# Editing a minibinder against Deinococcus Skp

The starting design was a 64-residue minibinder docked on Skp (OmpH), an outer membrane chaperone from Deinococcus. All structures and binding effects described here were computed rather than measured.

Target sequence: MRRALLTLTLLLAGPGLAQNTSTKIGFIDVDKVKAQHPSYKVISQLEKEAAKALDPLRKKIVSLQNTVGTKKPTSAQEKQYKDLQTQYNTTADKYQKQLKPKLDAMAKSIDAAIKKVAVAQGFKIVMNKAVAASSGMVVYADEKSTDLTAAVIKALK

Starting design: MSDDAIVKQKLFRRLIARLRAKLELSYYANAGIRIIDDDDNLFAFKEEEVLELIEEIKKEIEEE

Here is the predicted structure of the unmutated complex.
């Protein structure tokens, strides 16, 4: 299988910046896009409910592990651990079954909107703003012409 | 061009080359980078994996 190699496009051009003959890079604020997706509220509520149900179980498991340390657990401790792990796994599975289809659908919807906007505007690379900011990788960005966030949100609706 | 700008562009080129070598179809709402090929296929890469790869490349550049 052969891949087209687009990496030879150089961003070494000075202030004249990216030319039409180079790879065009766009940026999105993924958190803003997610927050504007129609499913955001339902997904967020399910995630909060899952954390509220799972955090106490996780804390009890960790507490039991710390109490046992490196010793061989007693039969009562082994039963308690097994019961807690079963409760945790059953609860986690319940929420994952509700969350997974919604998360998958949201991700596909966002990727479709990004593809539509990027293809229409000639961008071949779309970068999350958080990654660009935290890595210090992007030297120059005209935020107005390379920020696709608003267009992607519009394409979601 | 400043030395910082040259290093950042080298980092970016190496990152994109490595991502293109790992072409696996995936979709993530919080992807760090999305690459669109000449056939308009979209390849999404997890943010945490992108950040880890960036740190690996930075260390490689520093050792040069």

Residues below belong to the binder unless marked as the target's. The binder's second strand paired with a target strand, G32, R34 and I36 making backbone hydrogen bonds to target N128, V126 and K124. In the first helix, L11, F12 and I16 covered a hydrophobic patch formed by target I25, I125 and M137. The second helix lay along target V131 and S135, while a loop carrying Y27 and A29 rested on target A107.

Each mutant was made from, and compared with, the best design so far, called the incumbent.

## 1. A31S+D37S+E47G

Loop residue A31 grazed target V30 and N128, and strand residue D37 grazed target K124. E47, in the second helix, hydrogen-bonded to target N128 and lay against target V131. The mutant scored far below the starting design. It could not be placed reliably. Glycine removes the bonding side chain and tends to destabilize helices, but any of the edits could have contributed.

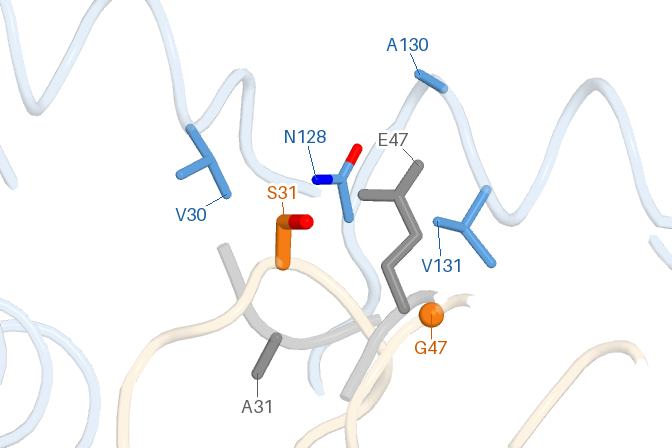
A31S and E47G near target V30, N128 and V131, with old side chains gray, new ones orange and target residues blue. Dashes in these pictures mark polar contacts in a single prediction; the text counts only contacts that most of the models share.

## 2. L15R+R20H+G32D

In the first helix, L15 brushed target M137 and R20 had no lasting contact; G32 paired with target N128. The edits were predicted to weaken binding greatly. No dependable pose emerged. Aspartate may have crowded the strand pairing, or arginine may have suited the hydrophobic patch poorly.

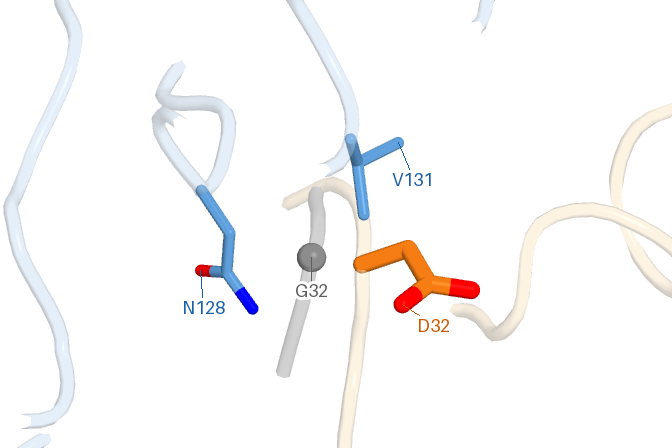
G32D beside target N128 and V131.

## 3. R13K+A29P+L51D

R13, in the first helix, touched target L10, A29 met target K34 and A107, and L51, in the second helix, covered target V131. This mutant ranked lower. P29 added target M106, but K13 lost its contact, D51 only skimmed the surface, and E47 lost its hydrogen bond. Putting a carboxylate against a valine was a plausible cost.

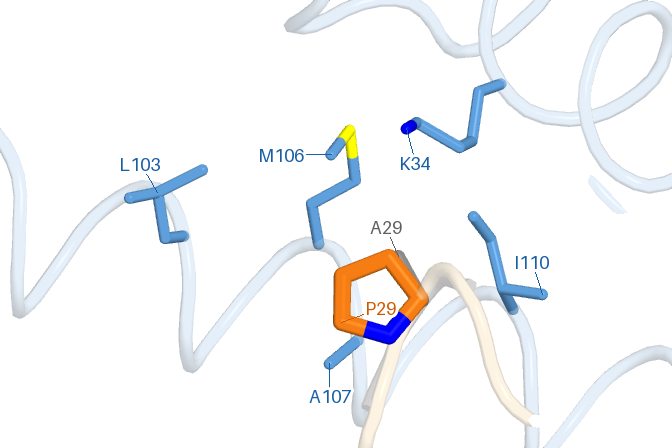
A29P among target K34, M106 and A107.

## 4. Q9E

Q9, in the first helix, had no stable partner on the target. The mutant scored about level with the incumbent and was not kept. E9 found no partner either, which probably explains why the added charge mattered little.

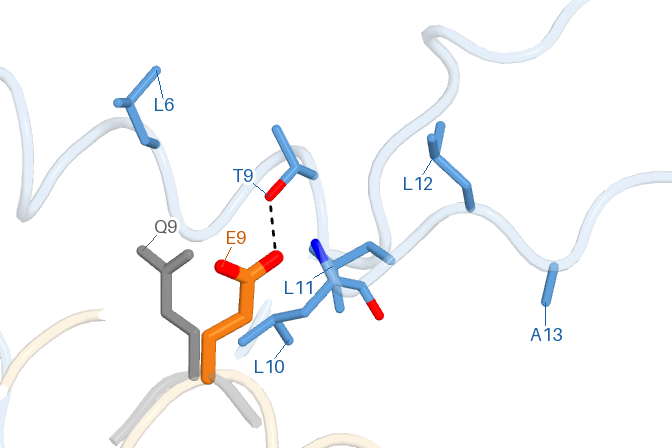
Q9E with target L6, T9 and L10.

## 5. A31D

A31 sat just before the second strand, lightly touching target V30 and N128. The modelled interaction got much weaker. The binder no longer had a reliable pose, and here a single edit was responsible. The site may have been too tight or too sheltered for a carboxylate.

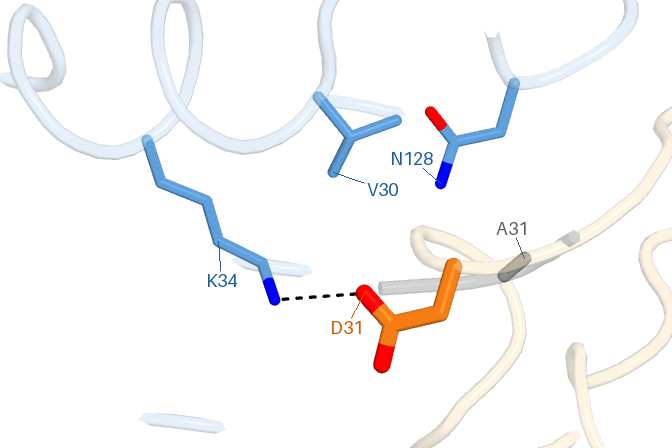
A31D beside target V30, K34 and N128.

## 6. A29I

The methyl group of A29 rested against target K34 and A107. The ranking was essentially unchanged, so the starting design stayed. Isoleucine kept those contacts and reached target L103, and I54 gained target M137, but the extra packing brought no evident benefit.

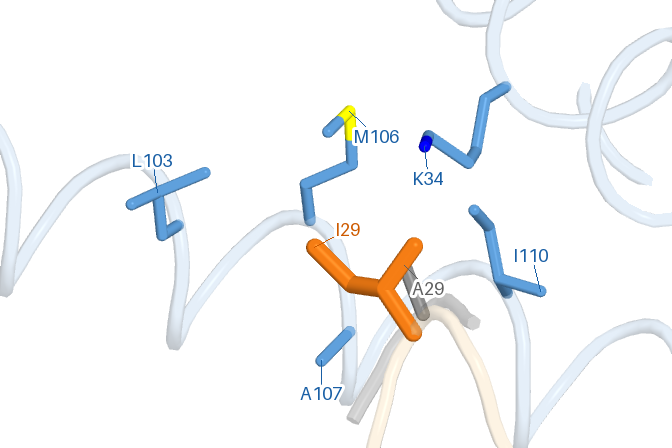
A29I among target K34, L103 and A107.

## 7. K8L+N30K+K58Q

K8, in the first strand, hydrogen-bonded to the backbone of target G136 and leaned on target M137. Loop residue N30 brushed target V30 and K34, and K58, in the second helix, bonded to the backbone of target S135. The mutant ranked far lower. Its placement was uncertain. Removing both bonding lysines may have hurt, as may adding a positive charge near target K34.

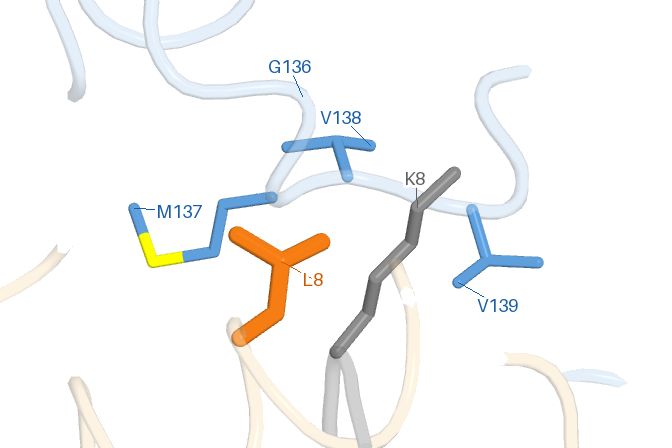
K8L, laid onto the incumbent's pose, near target G136 and M137.

## 8. D3G+Q9E+R34Y

Neither D3, near the amino terminus, nor Q9 contacted the target steadily. R34 formed a salt bridge with target D111 and lay against target I114. The mutant scored above the starting design and became the incumbent, carrying all three edits forward.

Y34 gave up the salt bridge but kept the strand pairing and packed against both target I114 and V126. The pose shifted: G3 approached the target, D4 made a backbone bond with target D142, and A5 settled on target F27 and A141, while A29 drew back from target A107. An aromatic ring may have suited the hydrophobic surface, and glycine may have freed the terminus to dock. Neither edit was isolated, although Q9E alone had been neutral.

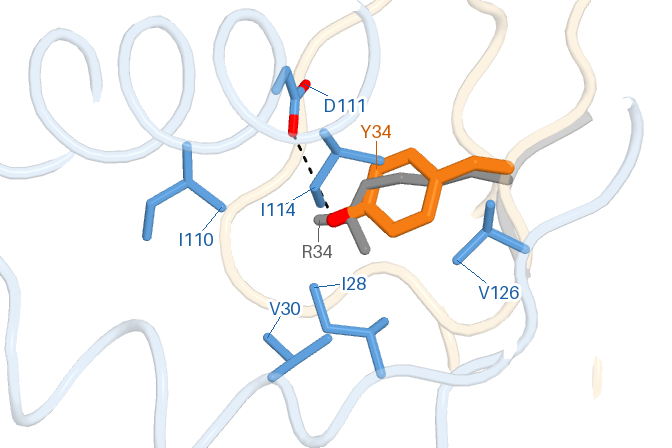
R34Y among target D111, I114 and V126.

## 9. D4K+Y28D+D37M

D4 held its backbone bond to target D142. Loop residue Y28 skimmed target A107 and D111, and D37 skimmed target K124. Predicted binding weakened sharply. With no trustworthy pose the cause stayed unclear, though repulsion between D28 and target D111 was one candidate.

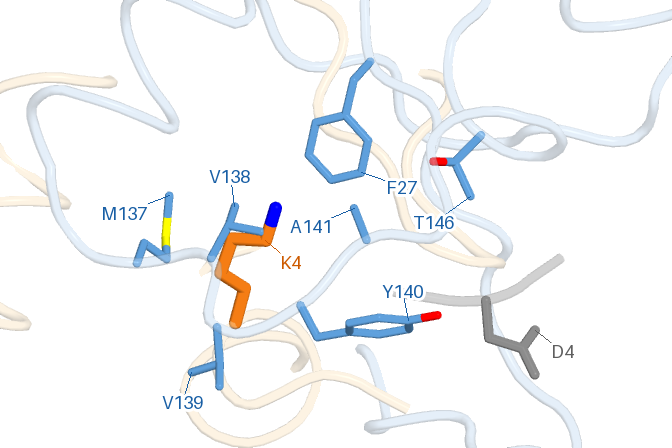
D4K, laid onto the incumbent's pose, near target F27, Y140 and A141.

## 10. F12L

The ring of F12 covered target I25, I125, M127 and M137. The mutant ranked alongside the incumbent and was not adopted. Leucine retained only target M137, and D4 lost its backbone bond, but I33 gained target I125 and V50 gained target V131. Those gains may have offset the losses.

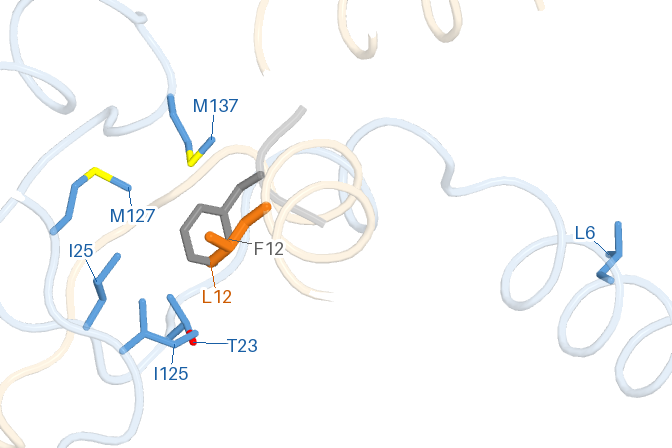
F12L against target I25, I125, M127 and M137.

## 11. D4E+E9Q+A31E

D4 and A31 bonded through their backbones to target D142 and N128, respectively, while E9 had no steady partner. The mutant scored far below the incumbent. Both bonds survived and Q9 brushed target N20, but E47 lost its hydrogen bond to target N128. These modest changes hardly explained so large a drop, though the A31D result made the acid at position 31 the leading suspect.

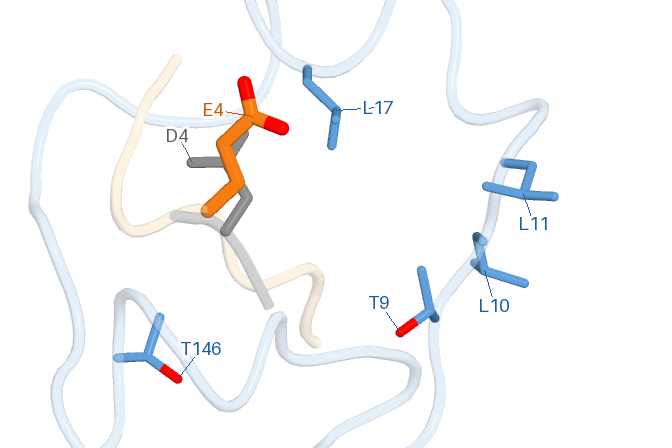
D4E with target L10, L17 and T146.

## 12. A29I

In the incumbent's shifted pose, A29 only grazed target V30, K34 and A107. The edit was predicted to strengthen binding, and the mutant became the incumbent. I29 packed against target K34, M106 and A107, and V50 replaced E47 against target V131. This edit had been neutral in mutant 6, where alanine was already well seated. The larger side chain probably helped once the shift had left a gap to fill.

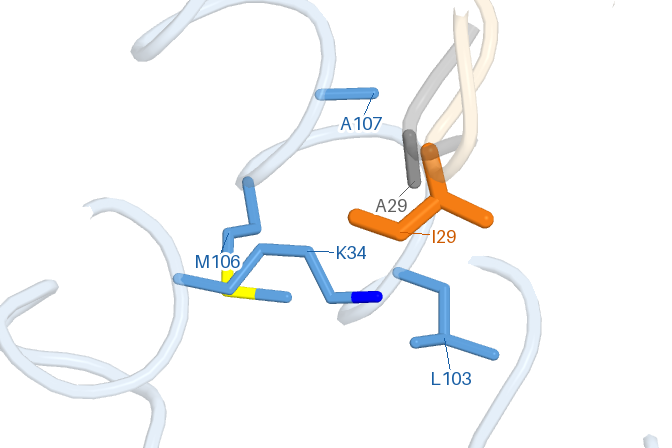
A29I beside target K34, M106 and A107.

## 13. K8M+Y27K+D40G

K8 bonded to the backbones of target G136 and M137, and Y27 lay on target A107 and K108. D40, in the third strand, made a backbone bond to target K115 and touched target V119. The modelled interaction became far weaker. M8 lost the bond to target G136, K27 and G40 kept only glancing contacts, and E47 let go of target N128. The losses at these separate sites probably added up.

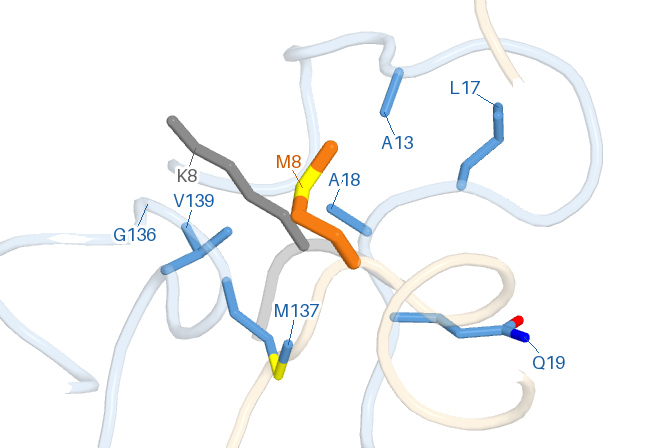
K8M near target A18, G136 and M137.

## 14. K8L+F12Y+L42N

K8 held target G136 and M137, F12 filled the hydrophobic patch, and L42, in the third strand, lay against target D111, I114 and K115. The mutant ranked lower. Y12 remained well packed, and N42 hydrogen-bonded to target D111 but left target I114. L8 lost the lysine's bonds, the pose shifted, and A5 and I6 lost contacts. Loosening of the first strand may have outweighed the new hydrogen bonds.

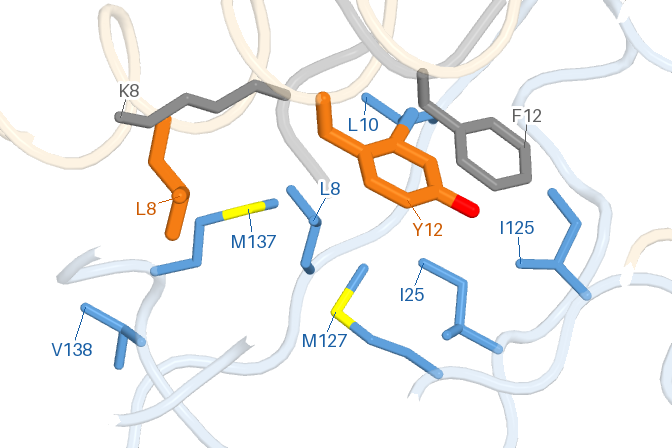
F12Y and K8L near target I25, I125, M127 and M137.

## 15. G3P+A5V+Y27I

G3 hovered near target K24 and T146. A5 paired with target T23 and touched target F27 and A141, while Y27 rested on target A107 and K108. Predicted binding hardly changed, and the incumbent stayed. P3 brushed target Y140, V5 packed against target I25, F27 and T146, and I27 kept the tyrosine's partners. One set of nonpolar contacts seemed to substitute for another.

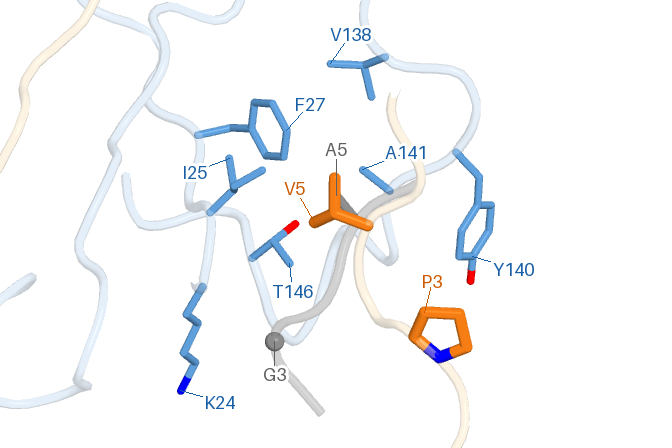
A5V and G3P near target I25, F27, Y140 and T146.

## 16. K8M

The side chain of K8 bonded to the backbone of target G136, while its own backbone paired with target M137. The mutant scored below the incumbent. Methionine still touched target M137 but made neither bond. As in mutant 14, the pose shifted, A5 left target F27 and A141, and I6 unpaired from target V139. The lysine's amino group, a hydrogen-bond donor that methionine and leucine side chains lack, probably helped anchor the strand.

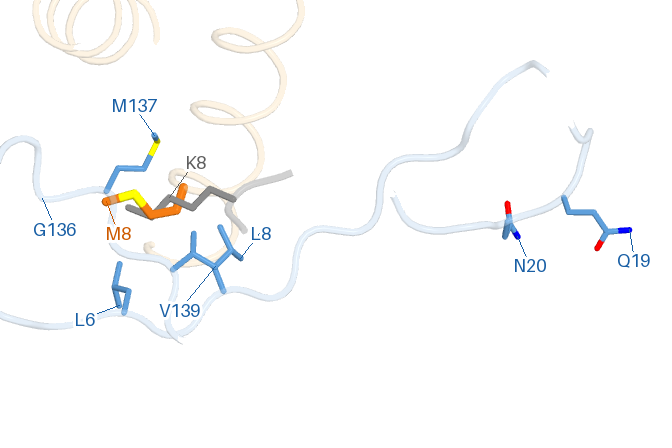
K8M beside target G136, M137 and V139.

## 17. D38I+L42K+V50A

Loop residue D38 grazed target K124, L42 covered target D111, I114 and K115, and V50, in the second helix, touched target V131. The mutant ranked far lower. No reliable complex was obtained. A lysine beside target K115 and thinner packing at position 50 were possible causes, but the edits could not be separated.

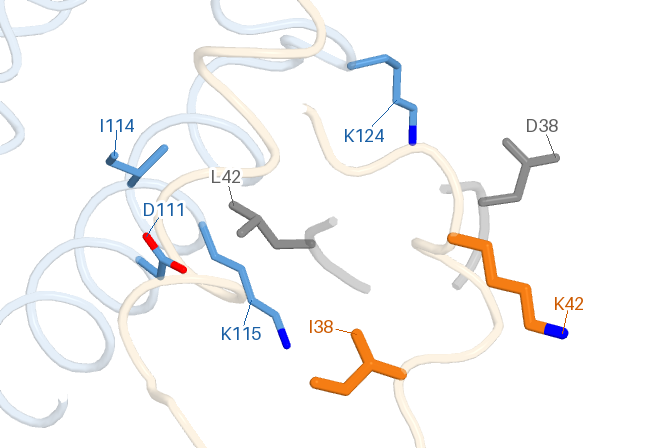
L42K and D38I, laid onto the incumbent's pose, near target D111, I114, K115 and K124.

## 18. Y27F

Y27 lay across target A107 and K108. The modelled interaction stayed about as strong, and tyrosine was retained. Phenylalanine preserved those contacts and added target D111, suggesting that the hydroxyl group contributed little.

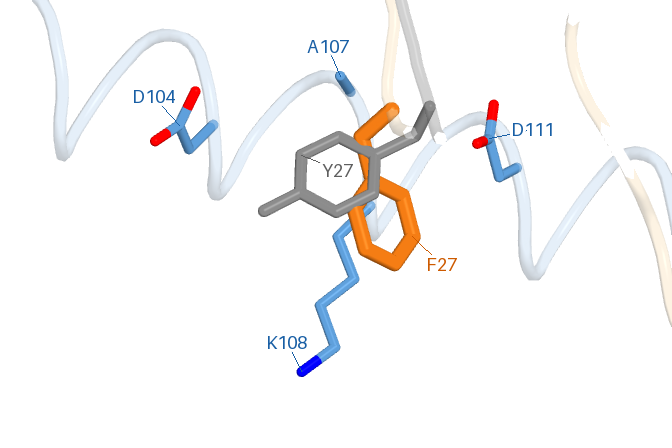
Y27F against target A107, K108 and D111.

## 19. V7L+I36F+E47D

V7, in the first strand, paired with target T21 and touched target T23 and V138. I36 paired with target K124, and E47 bonded to target N128. The mutant scored far below the incumbent. F36 gained target K115 and A118, but the pose shifted, L7 disengaged, A5 and I6 lost contacts, and D47 lacked the bond to target N128. Even these conservative edits apparently upset the fit, aspartate perhaps being too short to reach.

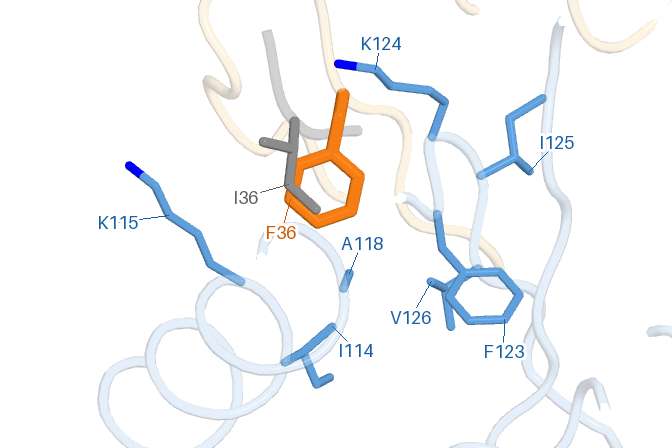
I36F among target K115, A118 and K124.

## The final design and what the target wants

The best design was mutant 12, which carried D3G+Q9E+A29I+R34Y and ranked far higher than the start, with a confidently predicted interface.

Final design: MSGDAIVKEKLFRRLIARLRAKLELSYYINAGIYIIDDDDNLFAFKEEEVLELIEEIKKEIEEE

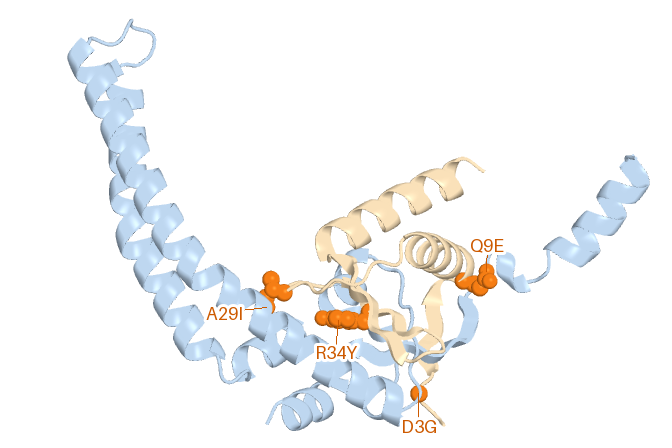
The final complex, with the target pale blue, the binder pale orange and side chains that differ from the start shown as orange spheres.

The predictions favored a binder that paired with the target through two strands: A5 to K8 against target T21, T23 and M137 to Y140, and G32 to I36 along target K124 to N128. They favored lysine at position 8, bonding to the backbone of target G136. Glutamate at 47 also looked useful, since mutants that lost its bond to target N128 ranked lower, although each carried several edits.

Around these strands, the models favored nonpolar packing: isoleucine at 29 once the pose had shifted, tyrosine at 34 in company with glycine at 3, and probably hydrophobic residues at 42, 50 and 51. Position 12 tolerated leucine, and position 27 tolerated phenylalanine or isoleucine.

The clearest predicted liabilities were an acid at position 31 and a nonpolar replacement for K8. Combined edits also argued, less directly, against new charges at 15, 27, 32, 42 and 51, and against gaining local contacts at the expense of strand pairing.